The target is the immunity protein Imm1 from Microbacterium. Its binding site spans a stretch of β-sheet, an adjacent helix and nearby loops, and the binder is a helical minibinder of 68 residues.

Target sequence: MTDEYRSRLRPLLAAESERAADVLQRMADATESRHDIVIEVFLEQDAEGPFTIMARFDGPDHFALDRRFDDERGVFDVVWGETGWEPDVPERPDAWTFDDLEEVLVELAAEWLAPLIPAEPARVRWEVASPDGGTDSIPLEPRRARS

Starting binder: SPNYIMAYLKRLYRRVAEETGSPEELRYYIADAIENIKKTKNPKDKKMLEELLEMMKARLEAVLKAMQ

Predicted structure:
């Protein structure tokens, strides 16, 4: 009611929850003792609508680990199809800047992914972030003792 | 297969050029960048990827020299 952008985007994110939860669990299991996981939101340069939410490892040799999951660590991807982008995410509202959209997307990604963060291994730290630090990161808590 | 957005590729290649000390990873991402440059139609994006490619090549040379 108060924000059509968020209302339209939430169900599109939620539709990917099963696949996201599965890949996040397998990435968490692939961490050894020294890795954390950062979930990053990437906007198109013009910030019209398309964006990607990608998980990556942080820690020693993280590029090698990232490559093991390259086919699937994009947990939400907007691609151009014949008639426009798919999924059909809303356009950025005219009143929003790039930074406004980025902040909203970081918030929504954190909201969406928080219940999907695996409980084990508990040592892994999770956050949602902008890639260049233009928006404050949001730590995510593993789901412990709730299963 | 992953769907790459240009913002991701630019950030990825910059991280590789600045952070890795592995010749094998650098060779992999140099090859990856060459393929993505071929697929890129926007001239400004193509030029930026070409600059990042050159940064990764320079990093590779420096890493190999340091291993001598």

The target's strands present Glu40, Phe42 and Met54, its helix presents Phe63 and Arg67, and its loops add Glu44, Asp70 and Pro131. The binder's first helix runs from target Phe42 to Phe63, while its second meets Phe63 and Arg67.

No binder here has been made or tested; structures and binding effects alike are computed. Each variant is built on the incumbent, the best design so far, and every edit is to the binder.

## Variant 1: Tyr29→Ser

Compared with the starting design, Tyr29→Ser produces far looser predicted binding. The tyrosine, in the second helix, rests against target Phe63 and Arg67, and with serine the binder cannot be placed reliably. A large ring is probably needed to cover this patch, and the starting design remains the incumbent.

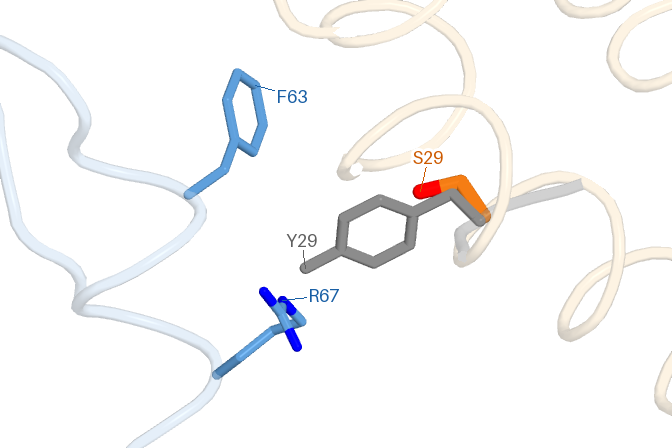
Tyr29→Ser overlaid on the earlier pose, with the old side chain gray, the new one orange, and target Phe63 and Arg67 blue. Dashes in these pictures mark polar contacts in a single prediction; the discussion ignores those that don't recur across predictions.

## Variant 2: Glu19→His, Thr20→Tyr, Tyr29→Glu

Under these edits, the interface is expected to become much weaker. In the incumbent, all three positions touch target Phe63, and binder Glu19 also hydrogen-bonds to target His62. The variant has no dependable pose. Losing binder Tyr29 may be enough to explain this, though the other edits could contribute.

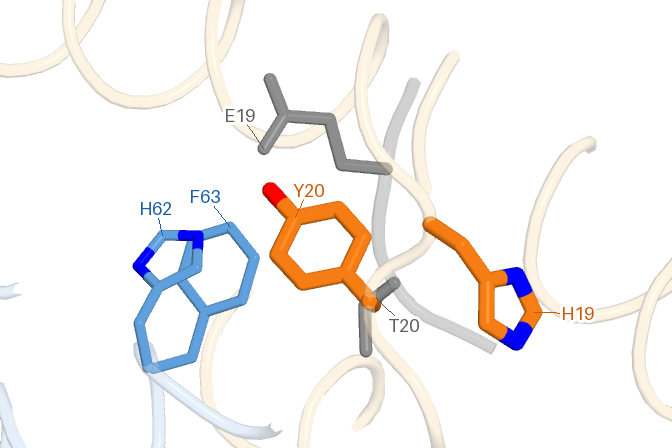
Glu19→His and Thr20→Tyr overlaid on the earlier pose, beside target His62 and Phe63.

## Variant 3: Arg11→Val

Arg11→Val is predicted to make the design a tighter binder than the incumbent. This first-helix arginine forms a salt bridge with target Asp132 and a hydrogen bond to the Pro131 backbone. Valine gives up both but stays against target Phe42 and Pro131.

Elsewhere, the backbones of binder Met6 and Ala7 gain hydrogen bonds to target Glu44, and binder Arg15 takes over the bond to target Pro131. A compact hydrophobic residue may let the helix seat better. The edit is carried forward.

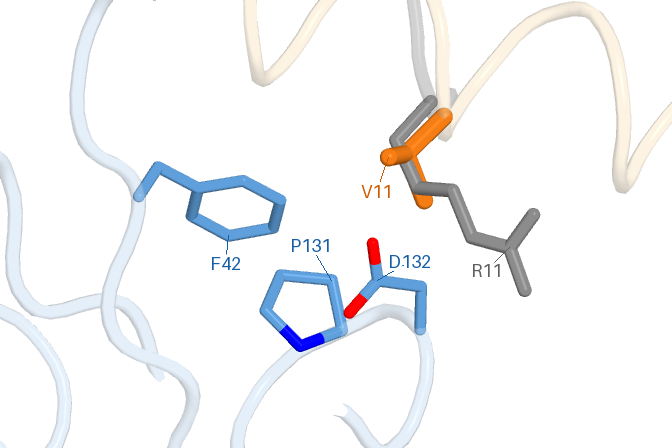
Arg11→Val with target Phe42, Pro131 and Asp132.

## Variant 4: Ile5→Thr, Val11→Ile, Tyr28→Asp

Per the model, these edits probably lower affinity. Binder Ile5 lies against target Phe42, Leu43 and Glu44, whereas threonine only grazes Glu44. Aspartate at 28 loses most of the tyrosine's contact with target Arg67, despite its complementary charge. Isoleucine at 11 keeps valine's partners, so lost packing at the other positions is the likelier cause. The incumbent stays.

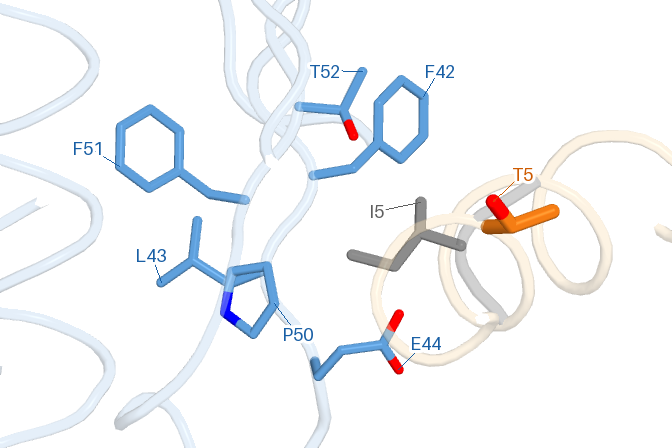
Ile5→Thr with target Phe42, Leu43, Glu44 and their neighbours.

## Variant 5: Arg15→Met

Upon Arg15→Met, the complex is predicted to form far less readily. From the first helix, the arginine pairs with target Glu40, hydrogen-bonds to the Pro131 backbone and leans on Phe63. Methionine offers length without charge or hydrogen-bond donors, and no trustworthy pose emerges. The polar interactions apparently outweigh any repulsion from nearby target Arg56, and arginine is retained.

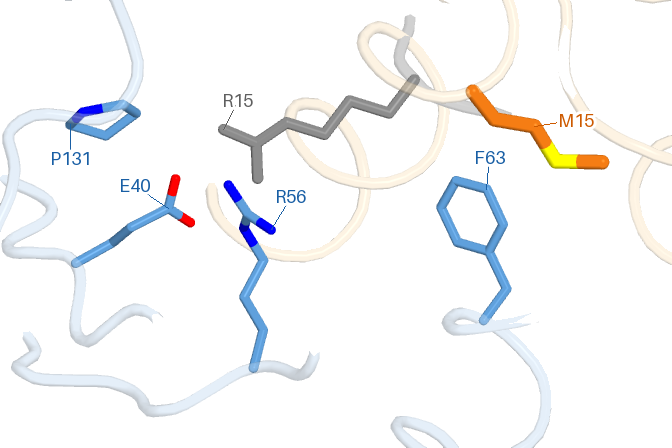
Arg15→Met with target Glu40, Arg56, Phe63 and Pro131.

## Variant 6: Thr20→Ser, Glu25→Asp

With this pair, computed binding comes out stronger than for the incumbent. Serine, in the loop after the first helix, still touches target Phe63. Aspartate, in the second helix, keeps the salt bridge to target Arg67 but drops glutamate's contact with Ala64. Smaller side chains may fit more comfortably against the target helix, though the contacts do not explain the gain. Both edits are carried forward.

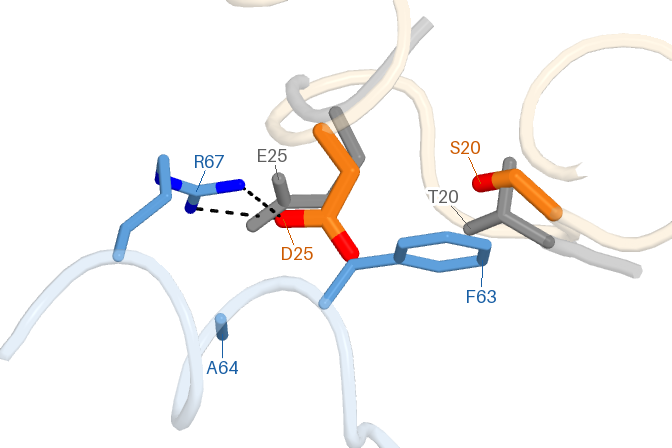
Glu25→Asp and Thr20→Ser with target Phe63, Ala64 and Arg67.

## Variant 7: Asp25→His

Against the incumbent, Asp25→His produces much looser modelled binding. Histidine reaches target Phe63 and Ala64, but the salt bridge to Arg67 disappears. Packing seems a poor substitute for a negative charge here, and aspartate stays.

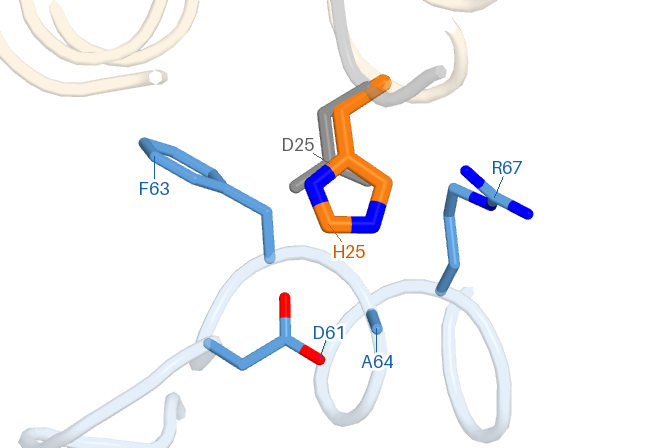
Asp25→His with target Asp61, Phe63, Ala64 and Arg67.

## Variant 8: Val11→Met

Under Val11→Met, the predicted interface becomes neither clearly stronger nor weaker. Methionine meets target Phe42 and Pro131 just as valine does, suggesting that this spot accepts hydrophobic side chains of different shapes. The incumbent keeps valine.

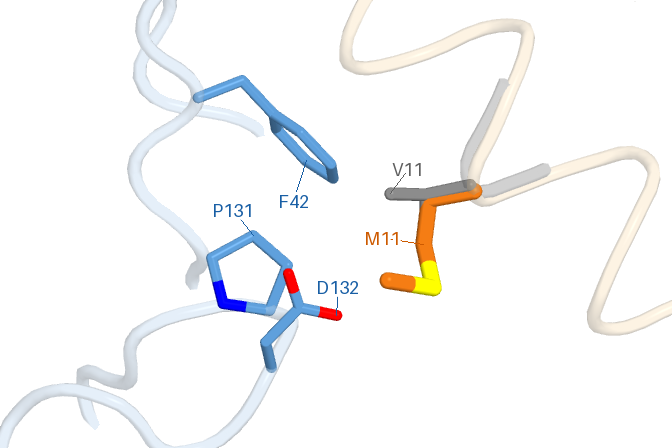
Val11→Met with target Phe42, Pro131 and Asp132.

## Variant 9: Tyr4→Phe, Ile5→Ser, Tyr8→Phe

In the model, these edits likely make the design a tighter binder than the incumbent. In the binder's N-terminal loop, Phe4 stays on target Met54 and replaces a hydrogen bond to the Asp70 backbone with packing against that residue. In the first helix, Phe8 loses the hydrogen bond to target Arg73 but still covers Phe42 and Met54. Serine at 5 gives up isoleucine's packing and only brushes target Glu44 and Thr52.

The rings seem to matter more than their hydroxyls on this hydrophobic patch, although no single edit can be credited. All three are carried forward.

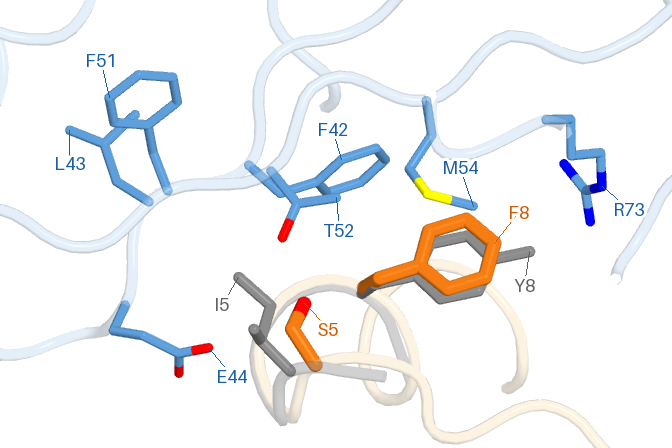
Tyr8→Phe and Ile5→Ser with target residues including Phe42, Glu44, Thr52, Met54 and Arg73.

## Variant 10: Phe8→Met, Arg15→Trp, Val16→Ala

Per the model, this combination probably lowers affinity sharply. It removes the ring over target Phe42 and Met54, replaces the arginine paired with target Glu40, and trims a side chain touching target Phe63. The binder's placement becomes uncertain. Given variant 5, losing the arginine is a plausible cause, and none of the edits is kept.

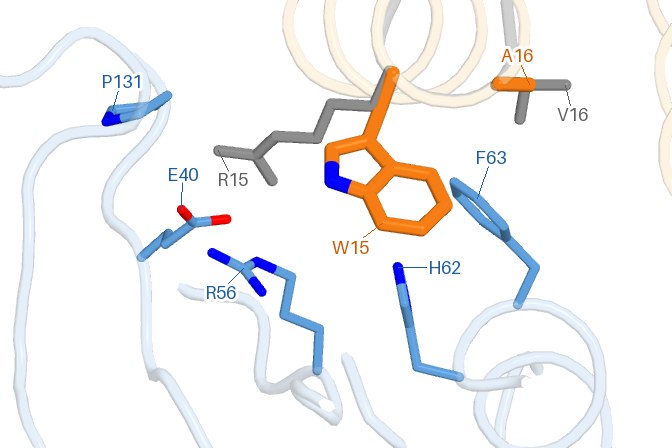
Arg15→Trp and Val16→Ala overlaid on the earlier pose, with target Glu40, Arg56, His62, Phe63 and Pro131.

## Variant 11: Phe4→Val, Ala7→Ile

Upon these edits, the complex is expected to form much less readily. Valine at 4 loses the ring's hold on target Met54 and Asp70. Binder Ala7 sits against target Phe42 and Glu44, with a backbone hydrogen bond to the latter; isoleucine lacks that bond and touches target Glu44 and Gln45. The pose shifts, perhaps because the helix is crowded just as the loop loses its anchor. The incumbent stands.

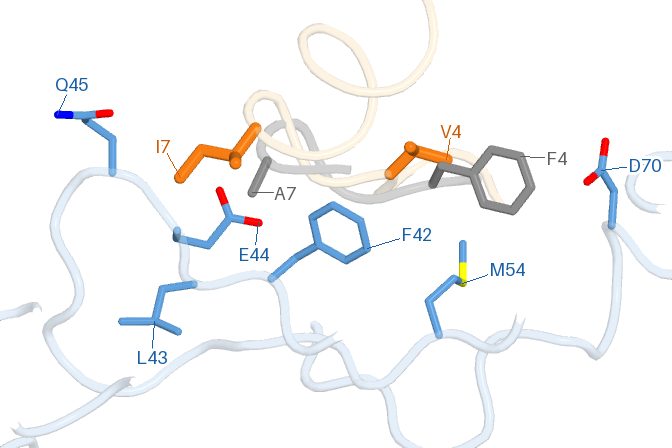
Ala7→Ile and Phe4→Val with target Phe42, Leu43, Glu44, Gln45, Met54 and Asp70.

## Variant 12: Arg15→Glu, Ser20→Trp, Tyr28→Gln

With these edits, predicted binding comes out far weaker than for the incumbent. No reliable pose is found, so only the old contacts offer clues. Glutamate would face the like charge of target Glu40, tryptophan could crowd target Phe63, and glutamine removes a ring from beside target Arg67. The edits are dropped.

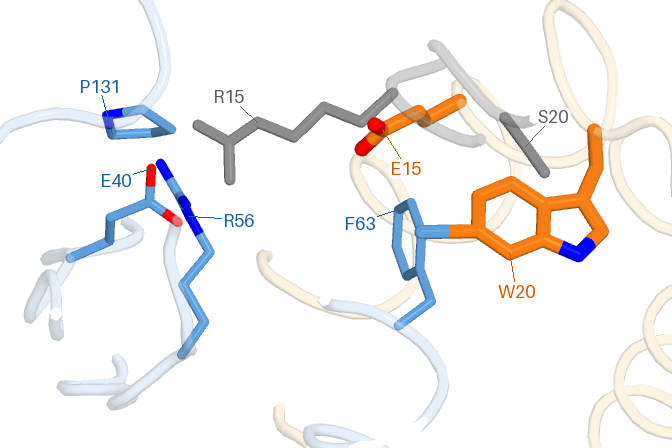
Arg15→Glu and Ser20→Trp with target Glu40, Arg56, Phe63 and Pro131.

## Variant 13: Ala7→Val, Arg15→Gln, Ser20→Thr

Compared with the incumbent, this set produces far looser computed binding. Glutamine still touches target Phe63, but offers Glu40 a hydrogen bond in place of a salt bridge and loses the bond to Pro131. Valine at 7 keeps alanine's packing without the backbone bond to target Glu44, and threonine stays on target Phe63.

The binder's N-terminal loop gains contacts with target Asp71 and Asp77, while binder Phe4, Phe8 and Val11 leave target Met54, Phe42 and Pro131, respectively. This looks like a poor trade for hydrophobic packing, and the incumbent is unchanged.

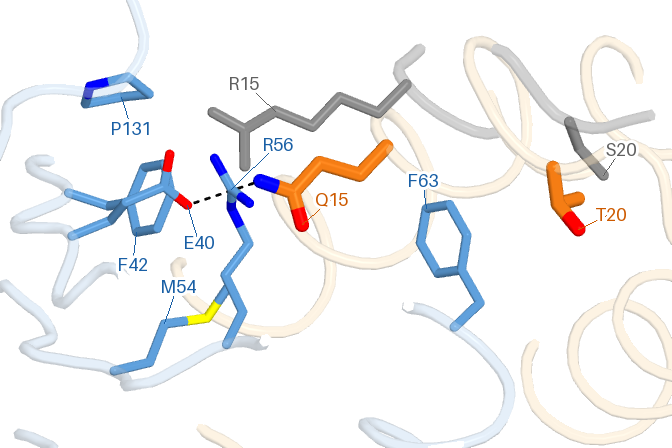
Arg15→Gln and Ser20→Thr with target Glu40, Phe42, Met54, Arg56, Phe63 and Pro131.

## Variant 14: Val16→Ala

Under Val16→Ala, the modelled interface stays about as strong. Alanine still reaches target Phe63 from the first helix, and binder Asp25 gains contact with that ring as binder Glu19 loses it. The surrounding residues appear able to compensate for a smaller side chain. Valine is retained.

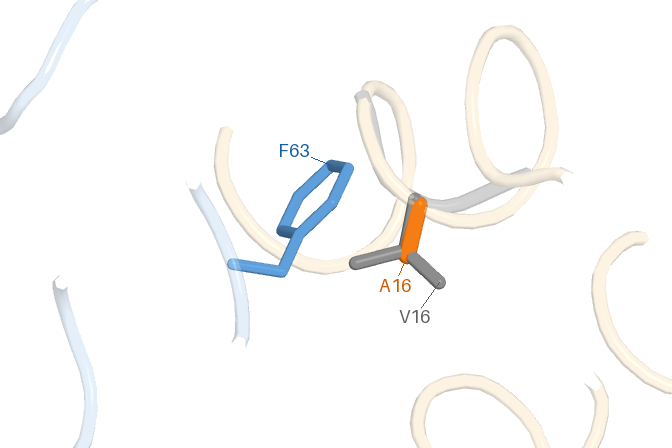
Val16→Ala with target Phe63.

## Variant 15: Pro2→Ile, Ala7→Ile, Arg15→Glu

These edits are predicted to make the design a much looser binder than the incumbent. Position 2 loses its contact with target Asp70, and glutamate at 15 puts a negative charge beside target Glu40, where there was a salt bridge. Isoleucine at 7 spreads onto target Pro50, Phe51 and Thr52 but loses the backbone bond to Glu44.

The pose shifts, and binder Phe4, Phe8 and Val11 lose the same contacts as in variant 13. New interactions, including a salt bridge from binder Lys10 to target Glu44, apparently cannot compensate. None of the edits is kept.

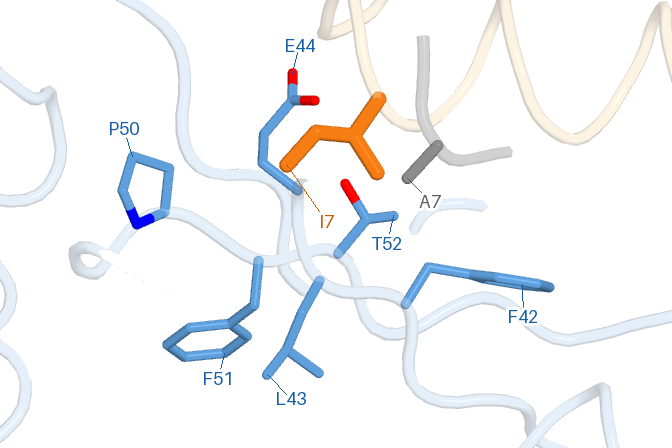
Ala7→Ile with target Phe42, Leu43, Glu44, Pro50, Phe51 and Thr52.

## Variant 16: Pro2→Asn, Ser5→His, Ala7→Ser

Per the model, these edits probably cause a large drop in affinity. Asparagine loses proline's contact with target Asp70, and histidine only skims target Glu44 and Asp77. Serine at 7 exchanges alanine's contacts for a hydrogen bond to the target Leu43 backbone. Binder Phe4 also leaves target Met54 and Asp70, and binder Leu12 leaves target Phe63. The lost packing may account for the result, and the incumbent stays.

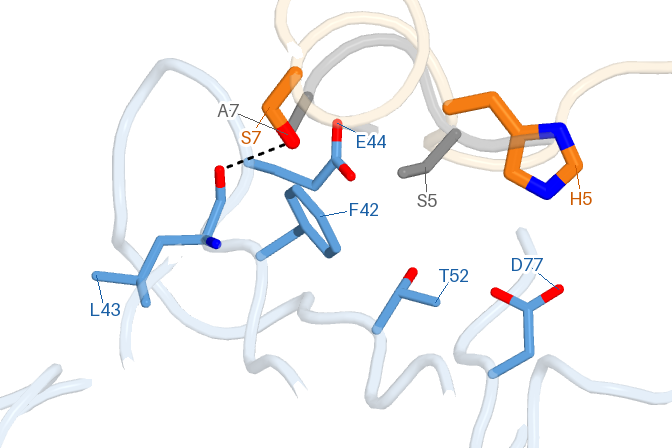
Ala7→Ser and Ser5→His with target Phe42, Leu43, Glu44, Thr52 and Asp77.

## Variant 17: Glu19→Phe, Tyr28→Trp

Upon this pair of edits, the complex is predicted to form far less readily. Phenylalanine at 19 hardly reaches target Phe63, against which the glutamate rests, while tryptophan at 28 stays on target Arg67. These modest contact changes do not explain so large a loss. Neither edit is kept.

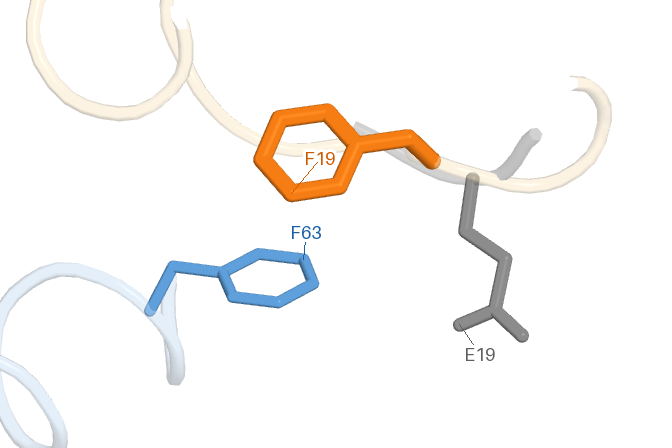
Glu19→Phe beside target Phe63, with the old binder overlaid on the new pose.

## Variant 18: Ser5→Pro, Lys57→Ile, Ala58→Glu

With these edits, computed binding comes out about equal to the incumbent's. Proline settles against target Thr52, which serine only brushes. Positions 57 and 58, in the binder's third helix, make no lasting target contact before or after, which may be why they tolerate changes in charge. The incumbent is retained.

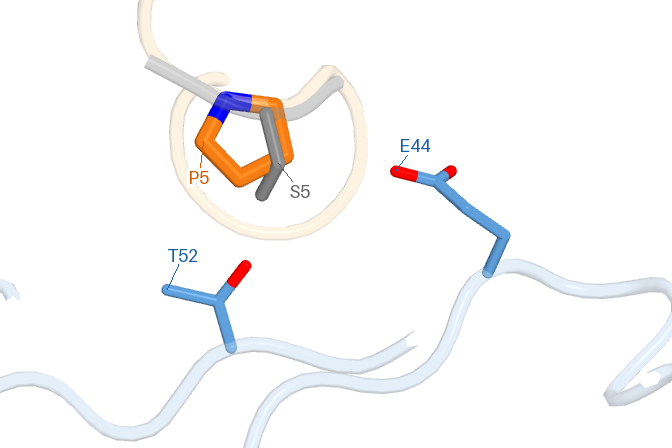
Ser5→Pro with target Glu44 and Thr52.

## Variant 19: Phe4→Asn

Relative to the incumbent, Phe4→Asn produces looser predicted binding. Asparagine loses the ring's contacts with target Met54 and Asp70, and packing is also lost at binder Ala7 and Leu12. Gains elsewhere, including a salt bridge from binder Glu24 to target Arg67, seem insufficient to replace an aromatic anchor. Phenylalanine stays.

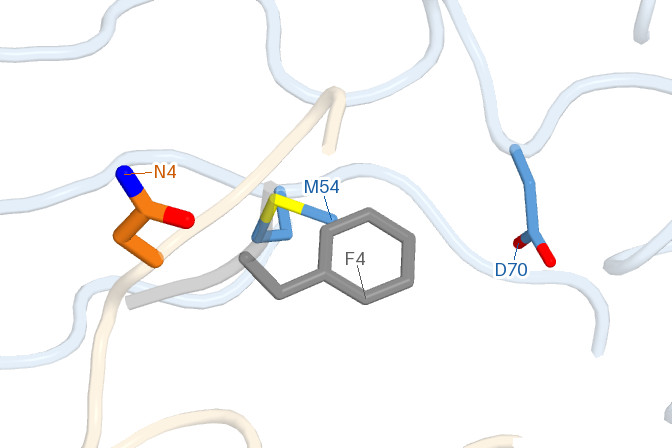
Phe4→Asn with target Met54 and Asp70.

## The overall best design

Variant 9 is the best of the series, with a confidently modelled interface and predicted binding far stronger than that of the starting design. It carries Tyr4→Phe, Ile5→Ser, Tyr8→Phe, Arg11→Val, Thr20→Ser and Glu25→Asp.

Final binder: SPNFSMAFLKVLYRRVAEESGSPEDLRYYIADAIENIKKTKNPKDKKMLEELLEMMKARLEAVLKAMQ

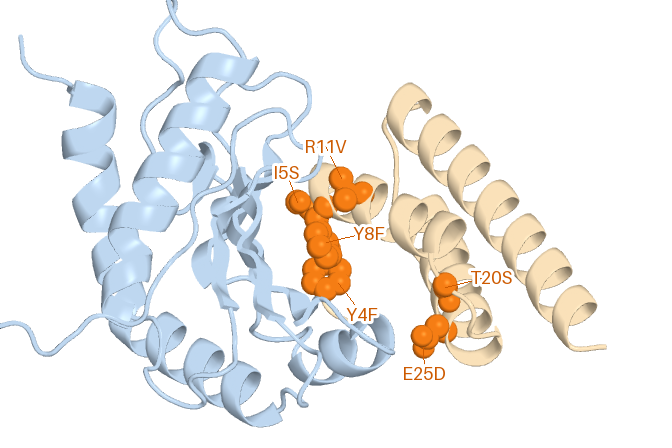
The final complex, with the target pale blue, the binder pale orange and side chains that differ from the start as orange spheres.

## What Imm1 wants from a binder

Over target Phe42, Met54 and Pro131, the predictions favor a hydrophobic binder face: phenylalanine at 4 and 8, alanine at 7, and valine or methionine rather than arginine at 11. They favor arginine at 15, where it can reach target Glu40, Phe63 and the Pro131 backbone together. At the target helix, they favor aspartate at 25 to pair with Arg67 and tyrosine at 29 to cover Phe63 and Arg67. Tyrosine at 28 also appears useful, though it is only ever changed alongside other residues.

Binder position 16 tolerates alanine, and 5, 57 and 58 allow some variation. The predictions weigh most clearly against removing the charges at 15 and 25 or the rings at 4 and 29. Larger side chains at 7 and aromatic ones at 19 or 20 also look best avoided, although that evidence comes only from combined edits.